Target: the type VI secretion system effector Tae4, an amidase from Burkholderiales.

Target sequence: MLPVEVTGREQHAYLAQLWANHPNVKGDGPLLDKSVYENQCAIGVSAALMRSGVNMKAYSGVWSWQKDKPKYAIRAQELASWLASGAAHLPTRFQKYTGDDVKNIWEKVEDRTGVIFFRDYYGPGMQGDHIDLRNGSRMTALSSWVRINLRVGPVGLGSDHRKSSAVWFWEMP

Starting minibinder: MTPEERYALLYRRFAERMIRKIDRLEAAGVFMTVEVLRAAFEEVIREMYRDYPDFDMDEARRFADKILQ

Co-folded model of the target and the binder:
Amino acid sequence: MLPVEVTGREQHAYLAQLWANHPNVKGDGPLLDKSVYENQCAIGVSAALMRSGVNMKAYSGVWSWQKDKPKYAIRAQELASWLASGAAHLPTRFQKYTGDDVKNIWEKVEDRTGVIFFRDYYGPGMQGDHIDLRNGSRMTALSSWVRINLRVGPVGLGSDHRKSSAVWFWEMP
Amino acid sequence: MTPEERYALLYRRFAERMIRKIDRLEAAGVFMTVEVLRAAFEEVIREMYRDYPDFDMDEARRFADKILQ
Repeated sequence: MLPVEVTGREQHAYLAQLWANHPNVKGDGPLLDKSVYENQCAIGVSAALMRSGVNMKAYSGVWSWQKDKPKYAIRAQELASWLASGAAHLPTRFQKYTGDDVKNIWEKVEDRTGVIFFRDYYGPGMQGDHIDLRNGSRMTALSSWVRINLRVGPVGLGSDHRKSSAVWFWEMP
Repeated sequence: MTPEERYALLYRRFAERMIRKIDRLEAAGVFMTVEVLRAAFEEVIREMYRDYPDFDMDEARRFADKILQ
């Protein structure tokens, strides 16, 4: 179930609820054992979704298992693909950015709120996917956000921005 | 070395130092807030300028401000 019924005055409240329920924002720390689940980004987003009342019964990706812990989505690409399929029934506007558009991603998503997925892929040594929430200016995972920006080589700091791979963005109020 | 190559080298050094600083803070169990990261950026920016006087501190501060707002 969506966290808030959409009205003209309440459209942006959907991201605010997800944001408030995200473990990085709540200060929960890692939800599962990091020695088993090193990358907690999908875990955090799926936790935010389920805490906010989003029905994930149709989720088609791999679920976590840890004794006495809830189940979470554990793979960022799988969660991103599931959200892109529309199966979560969220009030989002989905956009993919590739090639040159990624060079200026924060200008493109400036002041916009939603779910964001980075495919981090400048060849050997620059691999890994990240999924997170965006509050208009940044993500919940500050150290990951900083690492991604340092590795991509944002405008004005050097590096060939044409090597960036892709960003998927589900804009939601 | 061309100015473009020098610029790229300095930012690679800056990025490497920032990543190491973040790694150490996380290993020490520090909760990573905007305030903690701003302080980390400022420390590394000053270290970079100390070691490389042609490092553009203001540009690096603008980078930090942009991504942490």

All complexes were modeled, and every binding outcome is a prediction from those models rather than a measurement.

## Mutant 1

The F31L+L37M form of the binder was predicted to grip the target more tightly. In the binder's loop, F31 had only grazed target G27, whereas L31 packed against it. On helix 2, M37 kept leucine's contacts with target L142 and V146, and binder L68 also gained packing on L142. A closer hydrophobic fit may explain the gain. The pair became the baseline.

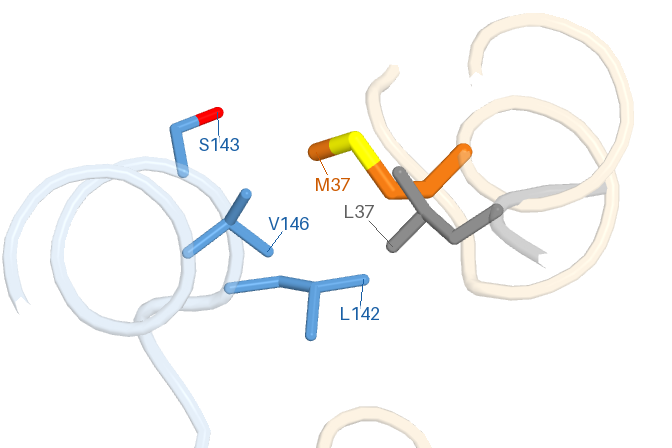
L37M beside target L142, S143 and V146, with the old side chain gray, the new one orange and target residues blue. Dashes in these pictures mark polar contacts in a single prediction; the text follows the consensus of the predictions, so the two can differ.

## Mutant 2

With A15L+V34K, the binder was expected to bind far more loosely. Binder L15 rested on target L150 as alanine had, but binder K34 only skimmed target L142, and binder M37 lost its packing there. Either crowding at position 15 or a charge near a hydrophobic patch could have been responsible. Neither change was kept.

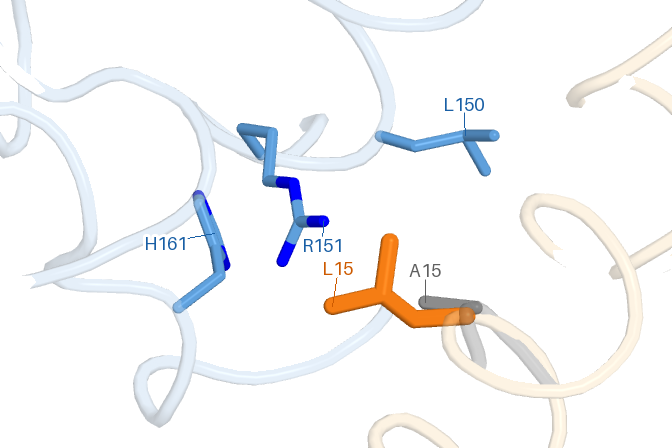
A15L near target L150, R151 and H161, with the old binder laid onto the new pose.

## Mutant 3

M18R+V34S left a far weaker predicted binder. In the baseline, binder M18 lay against target L150, and binder V34 lightly touched target R138 and L142. The mutant could not be placed reliably on the target, so its contacts were unknown. Arginine may have been poorly suited to the nonpolar surface of L150, though the serine could also have contributed. The baseline stood.

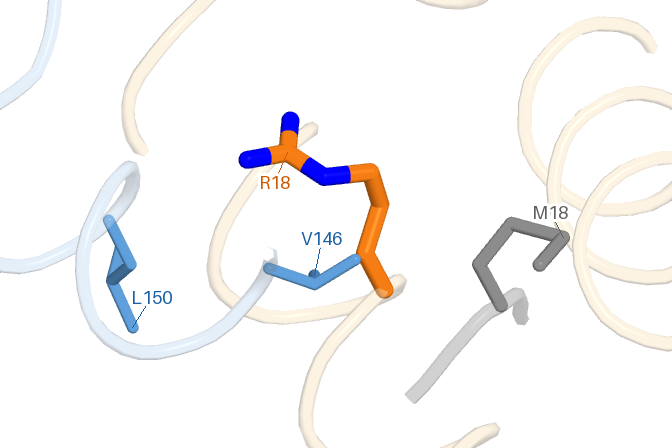
M18R with target V146 and L150.

## Mutant 4

The prediction for L31K+F63S was that binding stayed about the same. Binder K31 still packed on target G27 and added a hydrogen bond to its backbone. On helix 3, S63 gave up the phenyl ring's contacts with target N149 and L150. The gain and loss may have offset each other, and the baseline was retained.

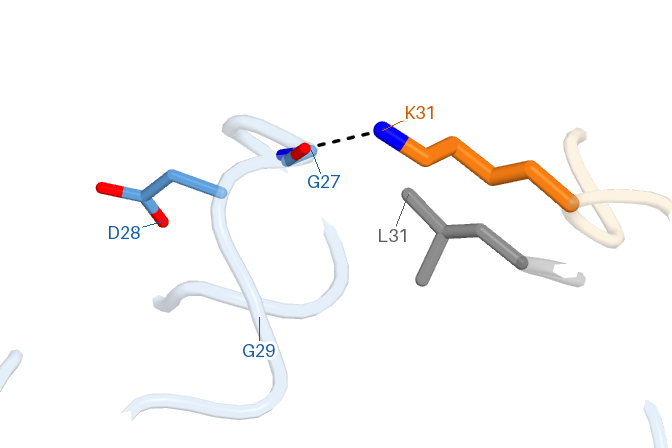
L31K beside target G27, D28 and G29.

## Mutant 5

Predicted affinity for Y11H+M37A+F41I stayed roughly level. Binder H11 kept contact with target P154 but lost tyrosine's packing on G153 and its hydrogen bond to the L150 backbone. Binder A37 and I41 no longer held the target's L142/V146 patch, and binder L68 also left L142. Meanwhile, binder F14, I22 and M32 picked up target L150, S143 and L142, respectively, which perhaps compensated. The changes were not carried forward.

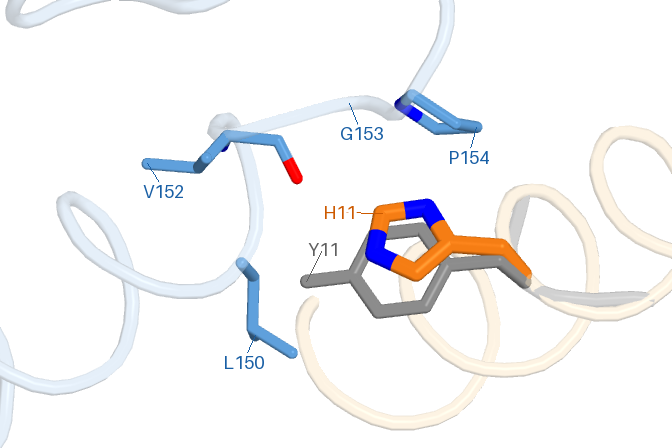
Y11H near target L150, V152, G153 and P154, with the old binder overlaid on the new pose.

## Mutant 6

When Y7F+I22V+F41I was modeled, the complex was destabilized. Binder positions 7 and 41 lost target P154 and V146, respectively, and the shorter V22 traded V146 for S143. Binder I67 exchanged packing on target V146 and N149 for W145. Although binder F14 and E26 gained packing, the thinner hydrophobic cover over V146 offered a plausible explanation. The mutant was dropped.

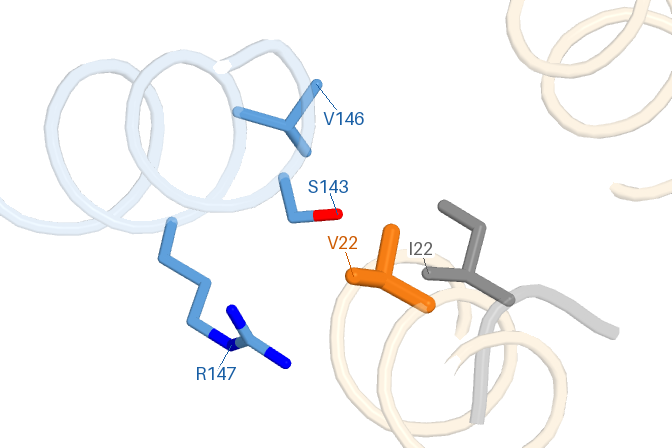
I22V with target S143, V146 and R147.

## Mutant 7

The Y11W+I67V form was computed to hold the target more tightly. Binder W11 packed on target P154, without tyrosine's G153 contact or its hydrogen bond to the L150 backbone. Binder V67 preserved both the backbone hydrogen bond to target W145 and the packing on V146 and N149. A broad indole ring often pairs well with proline, but the contacts alone did not explain the gain. This became the baseline.

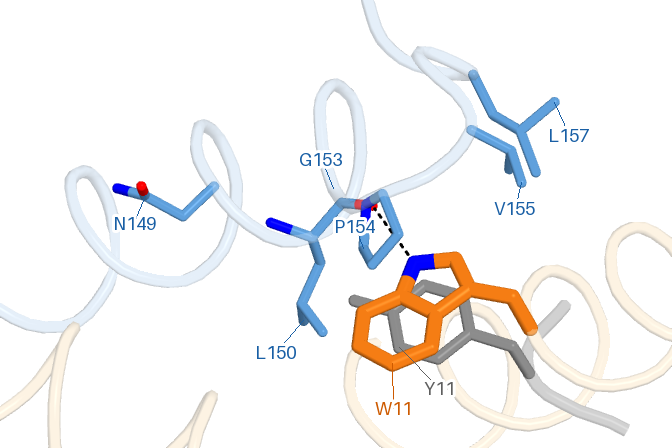
Y11W among target N149, L150, G153, P154, V155 and L157.

## Mutant 8

Once W11M+L68A was introduced, predicted binding became much looser. Binder M11 lost the ring's hold on target P154, and binder Y7 came off that proline too. Binder A68 scarcely reached target L142, where leucine had packed, and binder V67 lost target V146. New packing by binder I19 on target L150 and binder M37 on target S143 apparently could not make up the difference. The baseline was unchanged.

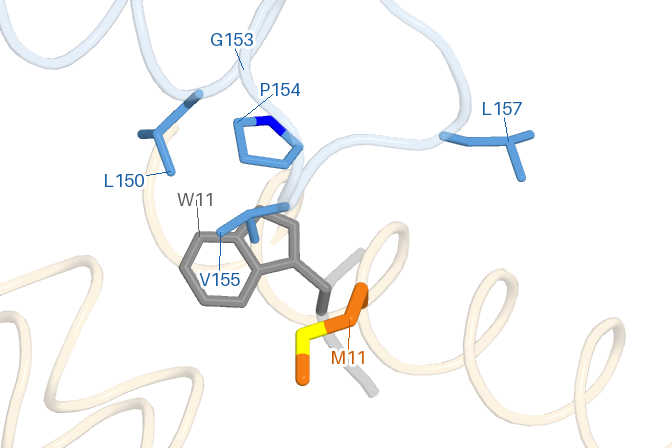
W11M near target L150, G153, P154, V155 and L157.

## Mutant 9

L31Y+F63Y made the design a weaker binder in the model. Binder L31 had covered target G27 and G29, while Y31 reached only G27. Binder Y63 kept its packing on target N149 and L150, hydrogen-bonded to both backbones and added P154. These richer contacts did not explain the decline, although burying a hydroxyl costs it favorable interactions with water. Both changes were set aside.

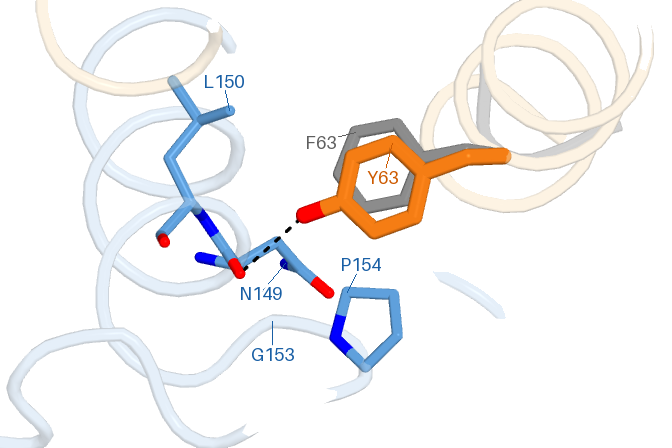
F63Y beside target N149, L150, G153 and P154.

## Mutant 10

Y7L+M32G was expected to weaken binding. Binder L7 lost tyrosine's packing on target P154 and only brushed L157. Binder G32, like methionine, made little contact with target L142 and S143. Binder W11 and M37 gained target L157 and S143, respectively, so the contacts gave no clear cause. Glycine may have made the loop too flexible. The baseline stayed.

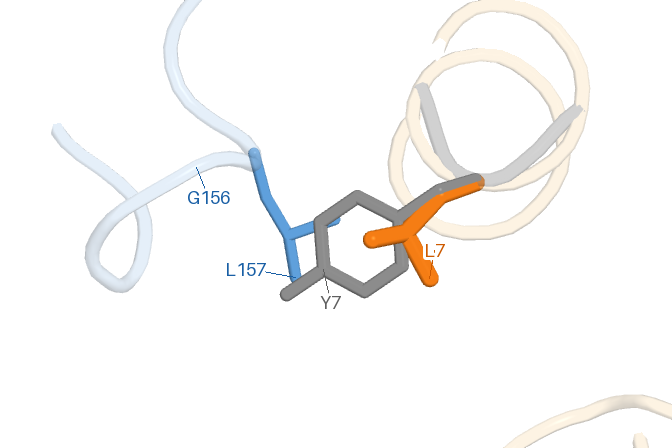
Y7L near target G156 and L157, with the old binder superimposed on the new pose.

## Mutant 11

Predicted affinity for A8V+W11N was about the same. Binder V8 lost alanine's faint contact with target V155, and binder N11 only grazed P154 and V155. Binder Y7 and L68 also stopped packing on target P154 and L142, respectively. The contacts did not explain this tolerance, which argued against a strict need for a ring at position 11. The baseline kept A8 and W11.

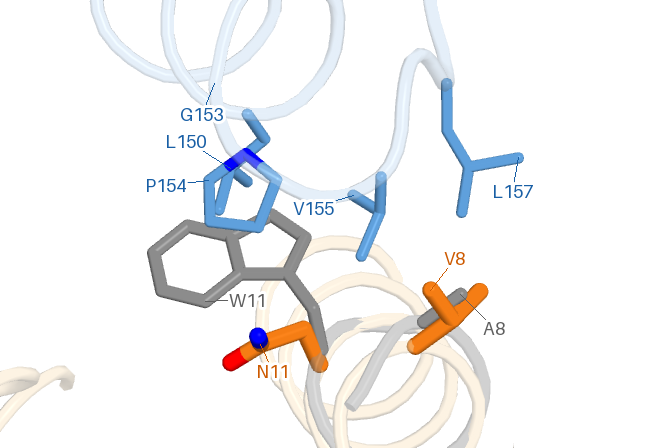
W11N and A8V with target L150, G153, P154, V155 and L157.

## Mutant 12

When Y7R+I19M+F55Y was modeled, the complex was stabilized. On binder helix 1, I19 had hardly reached target R147, L150 and R151, whereas M19 packed on R147 and L150. Binder R7 retained only a glancing contact with target P154, binder L68 lost target L142, and loop position 55 had no stable contact before or after. Methionine's longer reach was a plausible contributor, though it was not tested alone. All three changes entered the baseline.

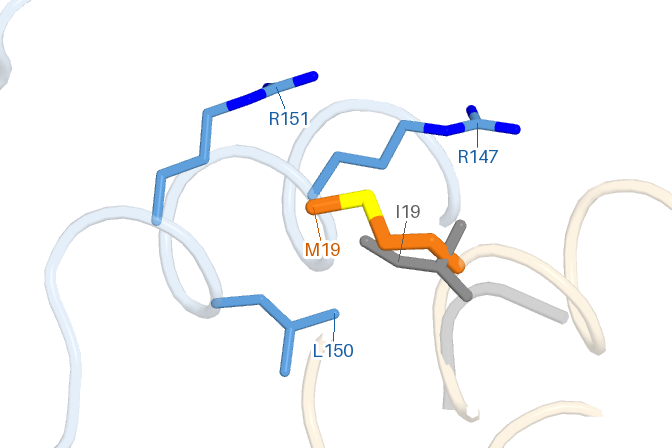
I19M beside target R147, L150 and R151.

## Mutant 13

The E26Y+F41Y form was predicted to grip far less tightly. Binder E26 had made a hydrogen bond to target S143 and a salt bridge with R147. The uncharged Y26 made neither and just brushed target K34. Binder Y41 still packed on target V146, but binder F63 lost target L150. The missing charge pair probably hurt, and a hydroxyl beside nonpolar V146 may have added to the cost. The mutant was discarded.

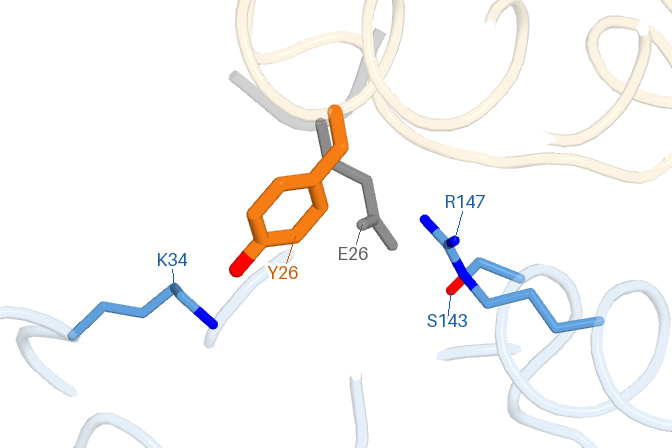
E26Y with target K34, S143 and R147.

## Mutant 14

With M19E+V34F in place, the binder was computed to bind far more loosely. Binder E19 kept packing on target R147 and formed salt bridges with R147 and R151, but lost methionine's contact with L150. Binder F34 added target R138 to valine's L142 contact. The new contacts did not account for the drop; a partly buried charge or an oversized ring might have. Neither change was retained.

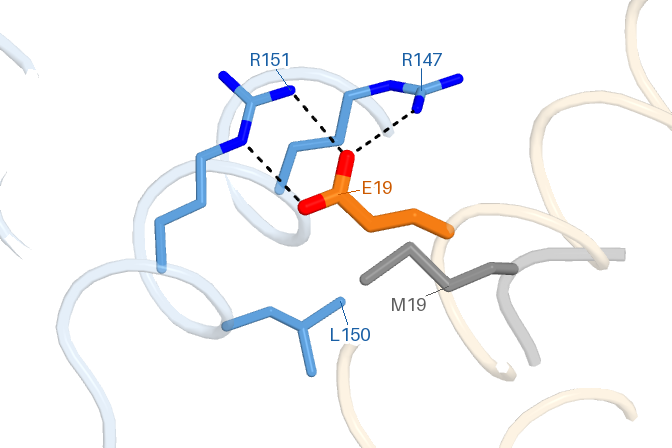
M19E near target R147, L150 and R151.

## Mutant 15

M18I+T33M left an about equally good predicted binder. Binder I18 packed on target L150 as methionine had, suggesting that either hydrophobic side chain could serve. In the binder's loop, M33 replaced threonine's slight touch on target L142 with packing on G27. The baseline remained in place.

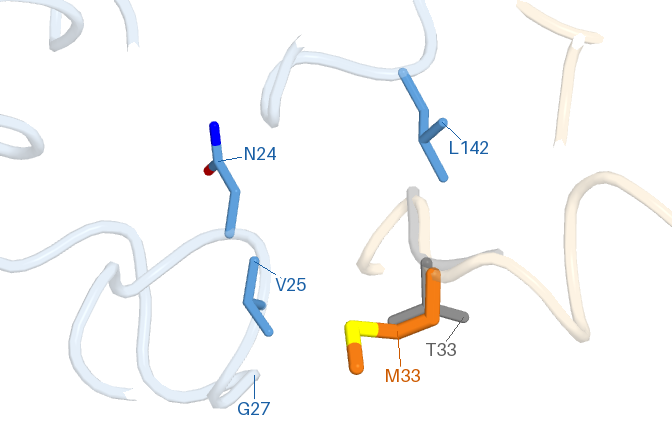
T33M among target N24, V25, G27 and L142.

## Mutant 16

M19Y+F63W was expected to strengthen binding. Binder Y19 preserved the packing on target R147 and L150 and added hydrogen bonds to the backbones of R147 and R151. Binder W63 kept target N149 and L150 while extending to P154, and binder L68 gained a backbone hydrogen bond to target R138. Both larger rings seemed to add interactions without sacrificing existing ones, though their effects were not separated. The pair joined the baseline.

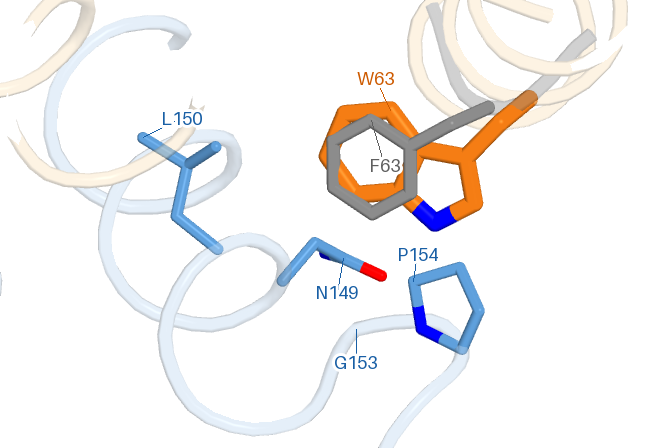
F63W beside target N149, L150, G153 and P154.

## Mutant 17

Predicted affinity for A8V+E26Y went down. Binder V8 grazed target L157, where alanine had made no lasting contact. Binder Y26 hydrogen-bonded to target K34, but glutamate's bonds to target S143 and R147 were gone. Because A8V had been tolerated in mutant 11 and E26Y had also accompanied the decline in mutant 13, losing glutamate was the likelier cause. The baseline was kept.

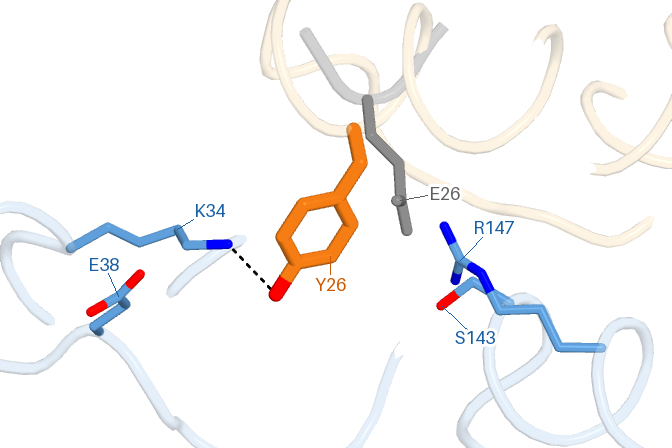
E26Y with target K34, E38, S143 and R147.

## Final design

Mutant 16 was the best design, with far better predicted binding than the start. It carried Y7R+Y11W+I19Y+F31L+L37M+F55Y+F63W+I67V, and its interface was modeled with confidence.

Final sequence: MTPEERRALLWRRFAERMYRKIDRLEAAGVLMTVEVMRAAFEEVIREMYRDYPDYDMDEARRWADKVLQ

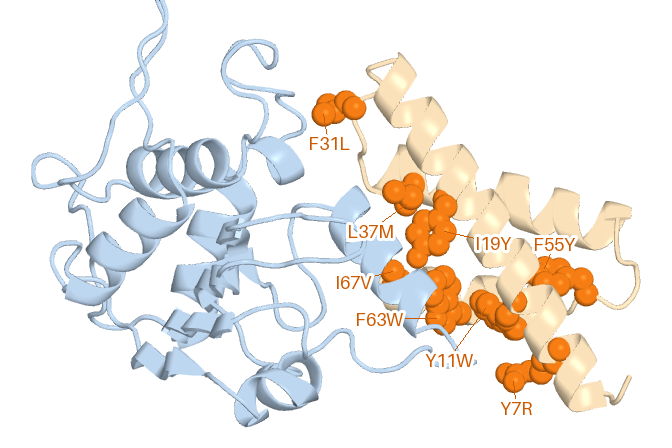
The final complex, with the target pale blue, the binder pale orange and side chains that differ from the start as orange spheres.

## What this target wants

The predictions favored hydrophobic cover over the target's helical residues L142, V146 and L150. Binder F14, A15 and M18 met L150, while binder I22, V34, M37 and F41 covered the L142/V146 patch. Beside it, target R147 was best served by acidic partners, binder D23 and E26, with E26 also bonding to target S143.

Around this core, the models favored binder Y19 together with W63, combining aromatic packing with tyrosine's hydrogen bonds to the target backbone. The best design also placed binder L31 on the target's G27/G29 loop, and a compact binder V67 against target V146 and N149, backbone-bonded to W145. Binder W11 suited target P154 but appeared replaceable.

The predictions argued against trading binder E26 for tyrosine. With less certainty, since the changes came in pairs, they also disfavored bulk at binder position 15, charge at 18 or 19 beside target L150, and lysine, serine or phenylalanine in place of binder V34. Extra hydrogen bonds or salt bridges alone did not ensure better predicted binding.